Fitting a helical minibinder to a GreA/GreB domain

How do you grip a surface where small nonpolar side chains lie among charged ones? Covering the nonpolar patches is favorable, but any charge or backbone group that loses its water needs a new partner. That is the problem posed by the strands of our target, a transcription elongation factor GreA/GreB C-terminal domain-containing protein from Caulobacteraceae.

Target sequence: MTNTSPPPVFASNDDFLALSSLGQTLEGSTAPGPMLLAAEIGRLSVVEDPKAGAPFVRIGSRVTYCDVQRRRVRTARVVMPGQDSIHESTIPVTSPIGAALLGLGVGDVFSWWTNGGMRSVHVLDIGK

The starting binder has 64 residues and three helices: RDRYRAYLDYYKFPNGMTAPFFIAFSREFDAFRKRNGISEETDEDYDEIYDRFFEEYVERNLGN

Predicted starting complex, target first:
Amino acid sequence: MTNTSPPPVFASNDDFLALSSLGQTLEGSTAPGPMLLAAEIGRLSVVEDPKAGAPFVRIGSRVTYCDVQRRRVRTARVVMPGQDSIHESTIPVTSPIGAALLGLGVGDVFSWWTNGGMRSVHVLDIGK
Amino acid sequence: RDRYRAYLDYYKFPNGMTAPFFIAFSREFDAFRKRNGISEETDEDYDEIYDRFFEEYVERNLGN
């Protein structure tokens, strides 16, 4: 609430197009994940070469993050809906956590409000 | 801005528990979960499993 501005979020051209298309199919949803995703898509900065600079969370990234209020450190792959796997932990971009992680860099903390209070993710590592 | 200050405030432990420590723990736990079919969504005792694995990880890697 009295927080500083949220960290900037970035996306590759391919991810921006995929996320924008997904967002259109979810228009009108009142579910928390899709609503947060739409907000985050609206503030993405598109970068031309996602591998040239510091890494940021992309579709397919293996992210280690802290779920701050729940005091849990988790590792999972950020995926499009329907790309769940029994072989590895995944988080769809349409979940609140998945939407919150998109485009963040290592060390970034992003916070958002839920009915249960403020939730935050702190990105610790971004892998392949 | 001091990104690691915020991290330390939430993970204040007496010794050795740093970002690399937690990253390694989380990756080992994820591999453990995959081998054993453990799911946060379906396993009612997930939190107990997490806490036990974390305690054992601390003992292995930081000792007493």
């Amino acid at each position: 609430m009295t927080n500083t501005s949220p960290p900037p979020v970035f996306a590759s051209n391919d991810d921006f197009l995929a996320l924008s298309s997904l967002g259109q199919t979810l228009e009108g949803s009142t579910a928390p994940g899709p609503m947060l995703l739409a907000a985050e898509i609206g503030r993405l900065s598109v970068v031309e070469d996602p591998k040239a600079g510091a890494p940021f969370v992309r579709i397919g990234s293996r992210v280690t993050y802290c779920d701050v209020q729940r005091r849990r450190v988790r590792t999972a792959r950020v995926v499009m809906p329907g790309q769940d796997s029994i072989h590895e932990s995944t988080i769809p971009v349409t979940s609140p956590i998945g939407a919150a992680l998109l485009g963040l860099g290592v060390g970034d903390v992003f916070s958002w409000w839920t009915n249960g209070g403020m939730r935050s993710v702190h990105v610790l590592d971004i892998g392949k | 801005r001091d990104r690691y200050r915020a991290y330390l405030d939430y993970y204040k432990f007496p010794n050795g528990m740093t970002a690399p420590f937690f990253i390694a723990f989380s990756r080992e736990f994820d591999a453990f979960r995959k081998r054993n079919g453990i799911s946060e969504e379906t396993d009612e005792d997930y939190d107990e499993i997490y806490d036990r694995f974390f305690e054992e990880y601390v003992e292995r890697n930081l000792g007493n």

Every structure and outcome here reflects a prediction model's view of the interface, not a laboratory measurement. Each trial makes replacements in the template, the best binder so far. Residues belong to the binder unless marked as the target's.

Problem: R3 has no steady contact, while R27 in helix 2 rests on target T75 and pairs with target D125, close to the like charge of target R62. Would the R3K, R27E variant bind more weakly than the template, or more strongly?

Solution: Far more weakly, the model predicts, finding no reliable placement. Turning D125's partner into another acid is a plausible cause, though R3K may contribute.

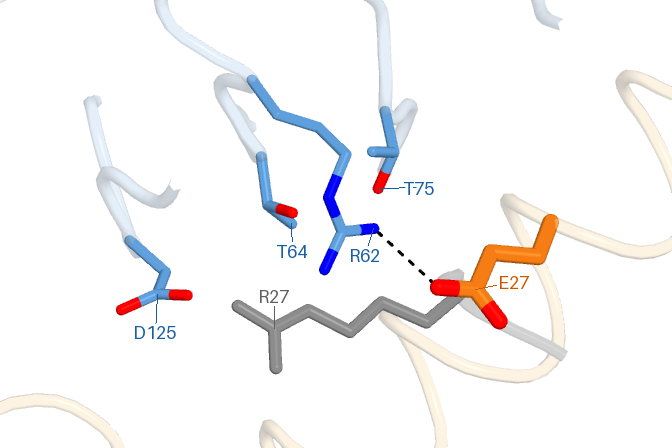
R27E with target R62, T64, T75 and D125, showing the old side chain in gray, the new in orange and the target's residues in blue. These views use one predicted model apiece and draw its polar contacts as dashes; the description keeps to bonds found in a majority of the models.

Problem: L8 in helix 1 makes no lasting contact, and K34 in helix 2 lies against target H87 and E88. Is L8F with K34V an upgrade or a downgrade?

Solution: A predicted upgrade, and both enter the template. V34 touches the same loop residues and F8 finds no partner, so the contacts leave the gain unexplained.

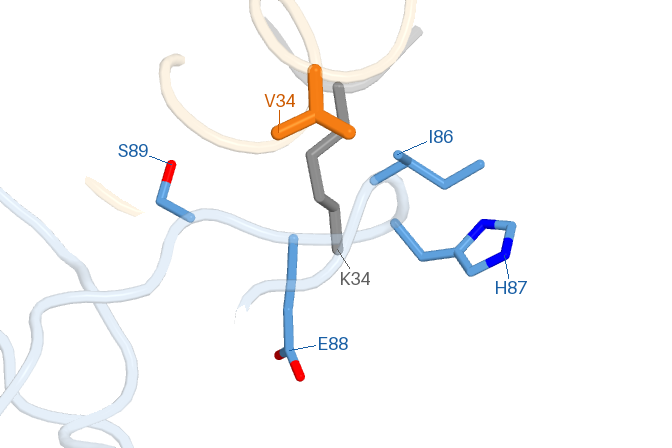
K34V beside target I86, H87, E88 and S89.

Problem: R33 in helix 2 hydrogen-bonds to target S89, and D51 in helix 3 forms a salt bridge with target R72. Is it true that R33Y with D51Q would impair recognition?

Solution: True, predicted recognition is badly impaired, with no convincing complex. Neutral glutamine cannot balance R72's charge, which may matter alongside the tyrosine's bulk.

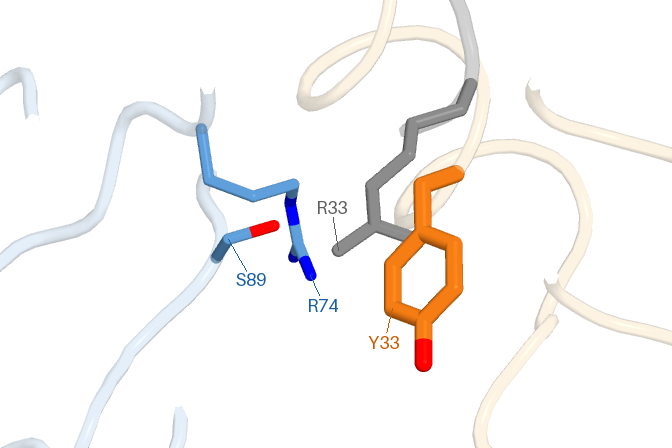
R33Y near target R74 and S89.

Problem: Neither A19 in helix 2 nor the loop residue E44 steadily touches the target. How would A19R with E44P change engagement?

Solution: It strengthens modelled engagement, and both are kept. The binder shifts and R19 reaches target L124, while P44 has no partner. Arginine's length may extend the interface, and proline may stiffen the loop.

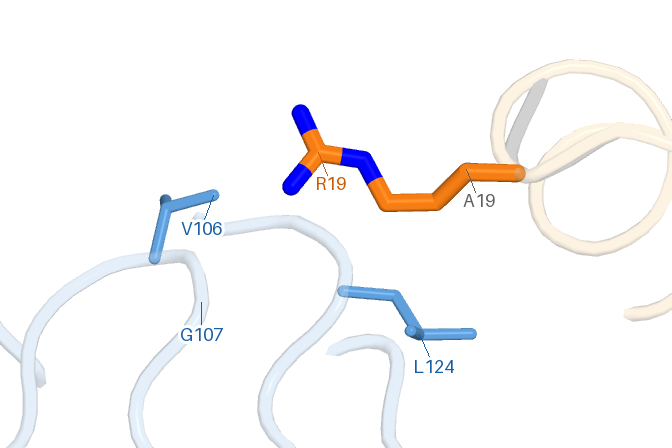
A19R near target V106, G107 and L124.

Problem: R5 in helix 1 and Y46 in helix 3 both lack steady contacts. If you tried R5E with Y46F, what would you anticipate?

Solution: A predicted decline. F46 grazes target R74, and the shifted binder brings R33 near that same positive charge. S26 also meets R74 but loses its bonds to the backbone of target V73 and T75. This rearrangement may be the cost.

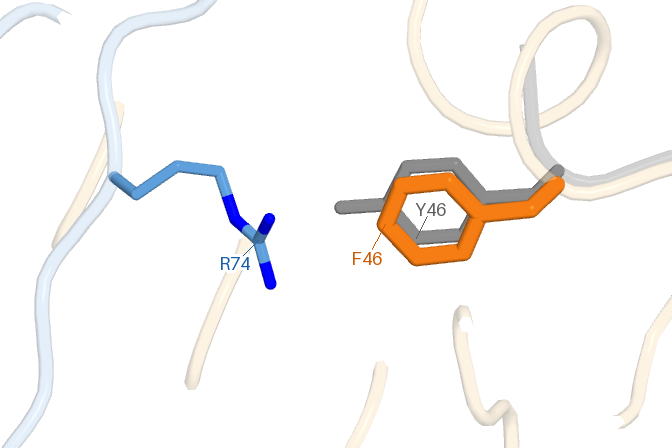
Y46F beside target R74.

Problem: In helix 1, Y7 now lies on target C66 and H122, and Y11 on target V73. Would the Y7L, Y11H variant bind more weakly or more strongly?

Solution: Probably neither; the predictions are roughly equal, and the template stays. The binder moves and neither new residue holds a contact, suggesting that these tyrosines are dispensable.

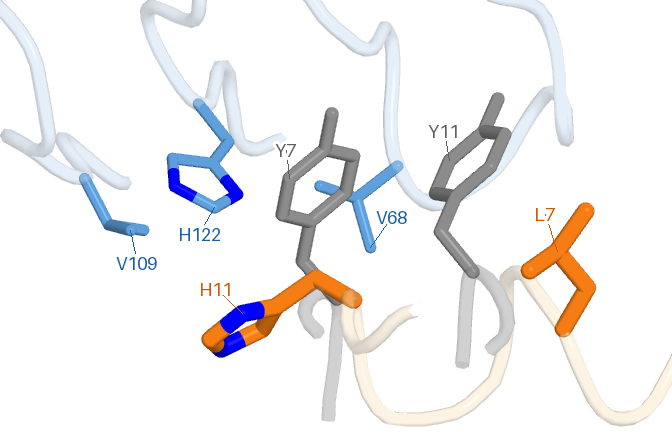
Y7L and Y11H near target V68, V109 and H122, with the old binder laid onto the new pose.

Problem: Y10 in helix 1 touches target R71. Y50 in helix 3 lies against target R72 and hydrogen-bonds to the backbone of target V73. Is Y10F with Y50M an upgrade or a downgrade?

Solution: A large predicted downgrade, with no dependable docking. Y50M is the likelier cause, since methionine offers neither a flat ring for the arginine nor a hydroxyl for the backbone.

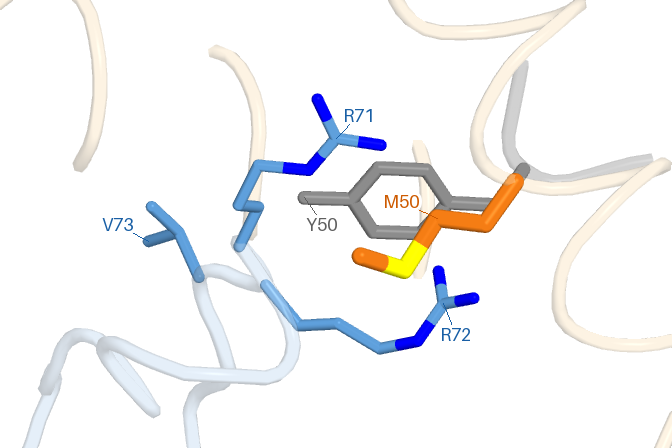
Y50M near target R71, R72 and V73.

Problem: Y10 rests on target R71, and D30 in helix 2 hydrogen-bonds to target S89. Is it true that Y10Q with D30Q would impair recognition?

Solution: True, computed recognition suffers. Q10 loses contact, Q30 switches to target T75 and its backbone, and the shift brings F8 onto target V73. These gains apparently fail to repay the losses.

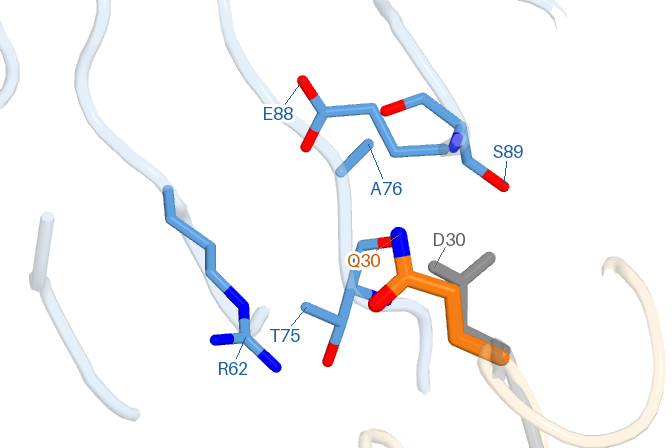
D30Q among target R62, T75, E88 and S89.

Problem: D30 and R33 bond to target S89, D47 in helix 3 pairs with target R72, and Y50 holds target R72 and V73. How would D30H, R33Q, D47Y and Y50V change engagement?

Solution: They greatly weaken predicted engagement, leaving the binder's position uncertain. Removing two acids and the Y50 ring probably undermines two helices' footholds at once.

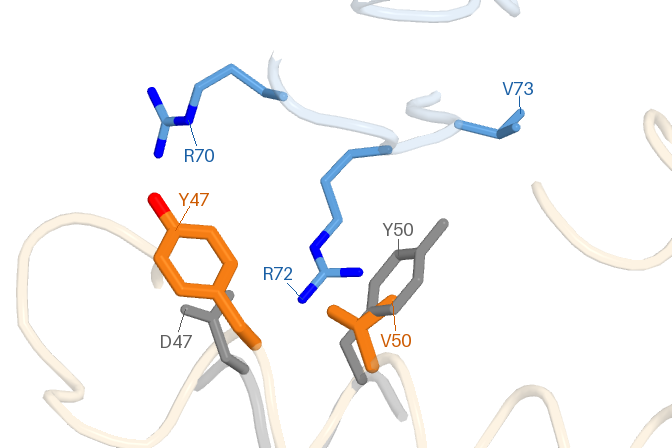
D47Y and Y50V near target R70, R72 and V73, with the variant laid onto the template's pose.

Problem: Y7 touches target C66 and H122, while R27 pairs with target D125 near target R62. What would you anticipate from Y7F with R27E?

Solution: A decline in modelled binding. The binder shifts, and E27 and D30 both pair with R62, but F7 disengages and I23 leaves target T64. New salt bridges seem a poor trade for the lost packing and the D125 pairing.

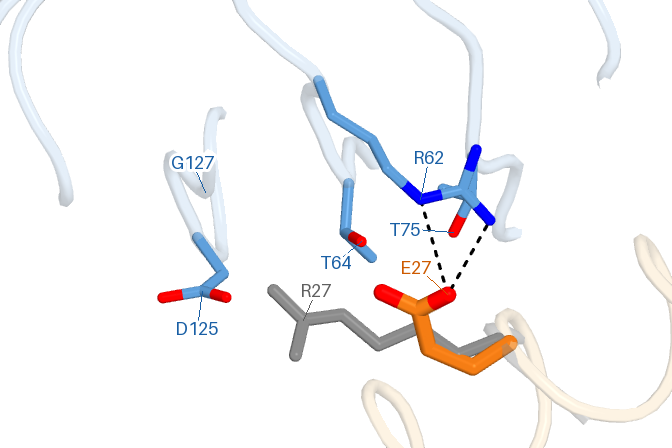
R27E among target R62, T64, T75 and D125.

Problem: D47 and D51 both form salt bridges with target R72. Would the D47E, D51I variant bind more weakly or more strongly?

Solution: Much more weakly, by prediction, and no clear binding mode emerges. One acid grows longer and the other disappears, which plausibly spoils their shared hold on the arginine.

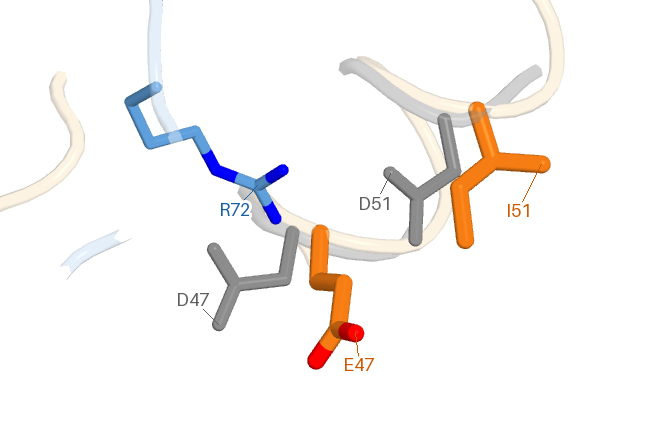
D47E and D51I beside target R72, with the variant laid onto the template's pose.

Problem: Y11 touches target V73, K12 has no steady partner, and R33 bonds to target S89. S26 in helix 2 hydrogen-bonds to the backbone of target V73 and T75, and to T75's side chain. Are Y11L, K12L, S26A and R33I together an upgrade or a downgrade?

Solution: A computed upgrade, and all four join the template. The leucines make no steady contact, A26 nestles against target V73 and R74, and I33 brushes target R74 and S89. In the shifted complex, I23 leaves target T64, but D30 meets T75, F29 lies against R74 and Y46 hydrogen-bonds to it. Removing R33's charge may make R74 easier to surround, and alanine favors a helix, though no replacement is tested alone.

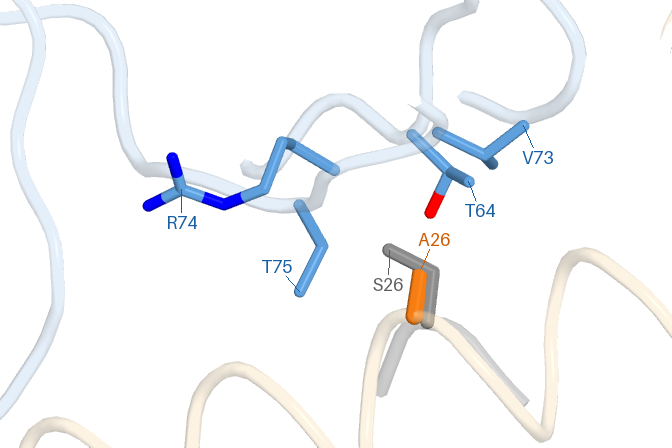
S26A near target T64, V73, R74 and T75.

Problem: I33 lightly touches target R74 and S89, while R1, R5 and F53 have no lasting contacts. Is it true that R1P, R5D, I33A and F53Y would impair recognition?

Solution: True, according to the prediction. None of the new residues engages, and although I23 regains target T64, F29 leaves R74. The larger isoleucine may have supported that packing.

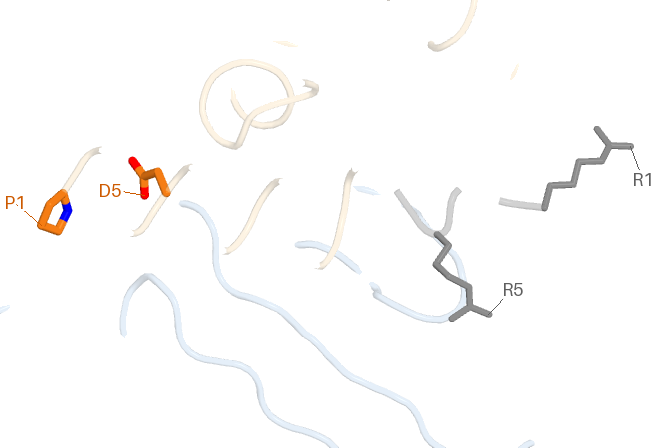
R5D and R1P, with the old binder laid onto the new pose and no target residue close enough to draw.

Problem: R5 and Y7 lack steady partners, and I23 in helix 2 covers target L124 and D125. D30 now pairs with target R74 and bonds to target S89 and the T75 backbone. How would R5P, Y7F, I23M and D30Q change engagement?

Solution: They sharply weaken modelled engagement, and no trustworthy complex forms. Proline may disrupt helix 1, while glutamine removes a well-connected charge.

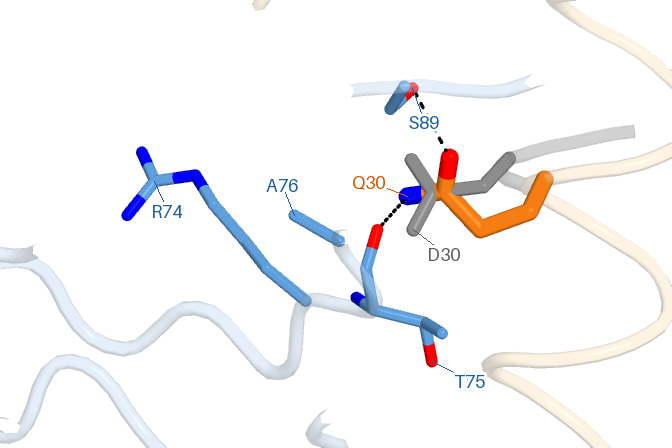
D30Q near target R74, T75, A76 and S89.

Problem: P14 in helix 1 and E56 in helix 3 have no steady target contacts. What would you anticipate from P14G with E56A?

Solution: A predicted improvement, and both are carried forward. Neither new residue touches the target, yet helix 1 gains hydrogen bonds from Y4 to target S111 and from D9 to target H122, plus a salt bridge from R5 to target D108. Perhaps losing the rigid proline lets that helix settle.

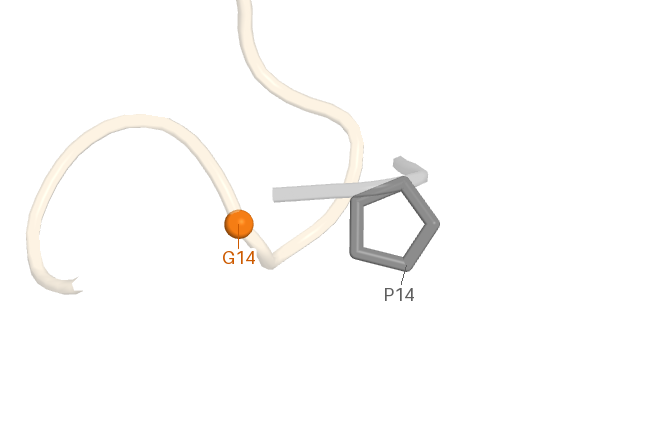
P14G, with the old binder laid onto the new pose and no target residue within drawing range.

Problem: R5 now holds target D108 and the backbone of target G107, while Y46 hydrogen-bonds to target R74. Would R5E with Y46F bind more weakly than this template, or more strongly?

Solution: More weakly, the model expects. E5 only skims target R71, and F46 touches R74 without a hydrogen bond. Y4 loses its bond to target S111, and F8 leaves target V68 and V109. Repulsion between E5 and D108 could be loosening helix 1.

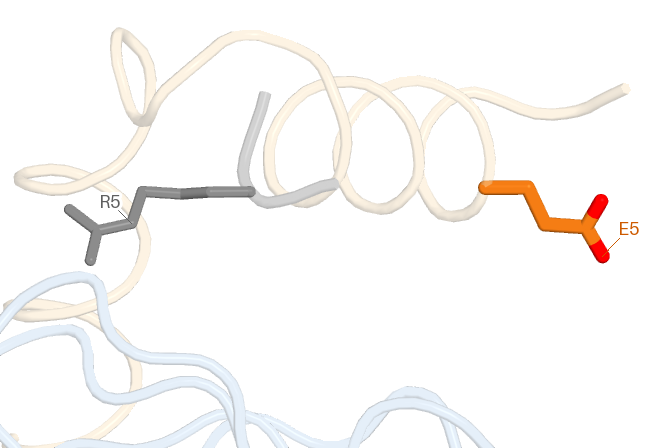
R5E, with the old binder laid onto the new pose and no target residue near enough to show.

Problem: F13 in helix 1 covers target L124, R27 pairs with target D125, and Y50 and D51 hold target R72, with Y50 also bonding to the target's V73 backbone. Are F13L, R27E, Y50E and D51E an upgrade or a downgrade?

Solution: A predicted downgrade. E27 pairs with target R62, E50 with target R72 and R74, and E51 with R72. However, L13 loses contact, and the shift carries Y4 from target V109 and S111 to R72 and V73. Matching charges seems not to make up for the disturbed aromatic packing.

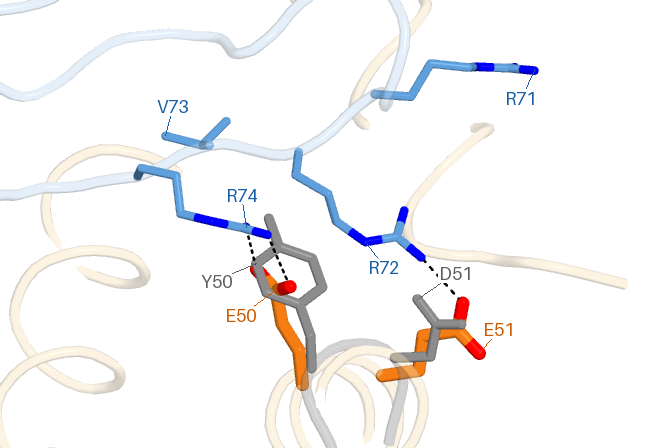
Y50E and D51E near target R71, R72, V73 and R74.

Problem: D9 bonds to target H122, F13 covers target L124, D30 holds target T75 and S89, and Y46 bonds to target R74. Is it true that D9Y, F13V, D30P and Y46Q would impair recognition?

Solution: True, and severely so in the prediction, which cannot place the binder with confidence. Proline probably distorts helix 2, although contacts on all three helices change together.

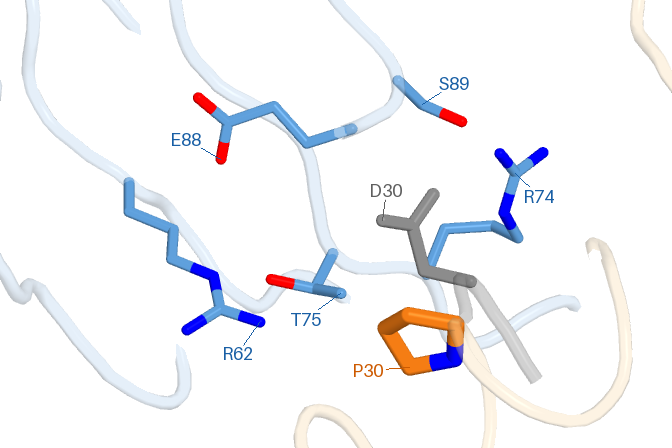
D30P near target R74, T75, E88 and S89, with the variant laid onto the template's pose.

Problem: F25 in helix 2 grazes target V73, D30 holds target T75 and S89, and Y46 and D47 engage target R74 and R72 respectively. How would F25Y, D30E, Y46E and D47N change engagement?

Solution: They greatly weaken computed engagement, giving no reliable arrangement. Asparagine cannot keep D47's salt bridge, and glutamate may be too long for D30's site, but the causes cannot be separated.

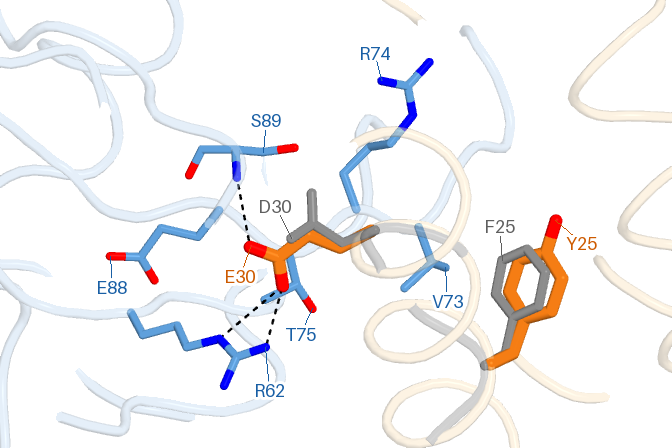
D30E and F25Y near target V73, R74, T75 and S89.

The best design carries L8F, Y11L, K12L, P14G, A19R, S26A, R33I, K34V, E44P and E56A. It is predicted to bind far better than the start, with a confidently modelled interface.

Final sequence: RDRYRAYFDYLLFGNGMTRPFFIAFAREFDAFIVRNGISEETDPDYDEIYDRFFEAYVERNLGN

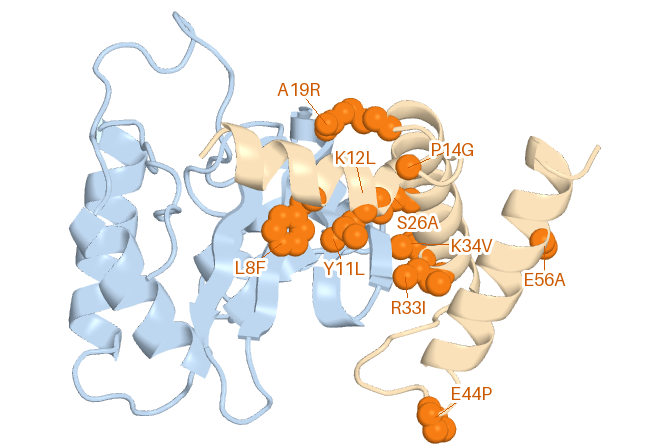
The whole final complex, with the target pale blue, the binder pale orange and side chains that differ from the start as orange spheres.

What does this target want? The predictions favor a nonpolar center, with F22 and a small A26 over target V73, and L12, F13 and I23 around target L124, whose backbone bonds to R19. At the edges, F8 covers target V68 and V109, and V34 meets target H87 and E88.

They also favor aromatic rings and well-placed acids around the target's arginines: Y50, D47 and D51 for target R72, and F29 and Y46 for target R74. A short acid at binder position 30 suits target S89, while R5 and R27 answer target D108 and D125. Y4 and D9 add hydrogen bonds to target S111 and H122.

Because replacements always come in groups, the warnings are inferences. The predictions disfavor acids at binder positions 5 and 27, new prolines within helices, and variants that replace D30, Y46, D47, Y50 or D51. They tend to prefer keeping the packing and hydrogen bonds around these positions to collecting extra salt bridges.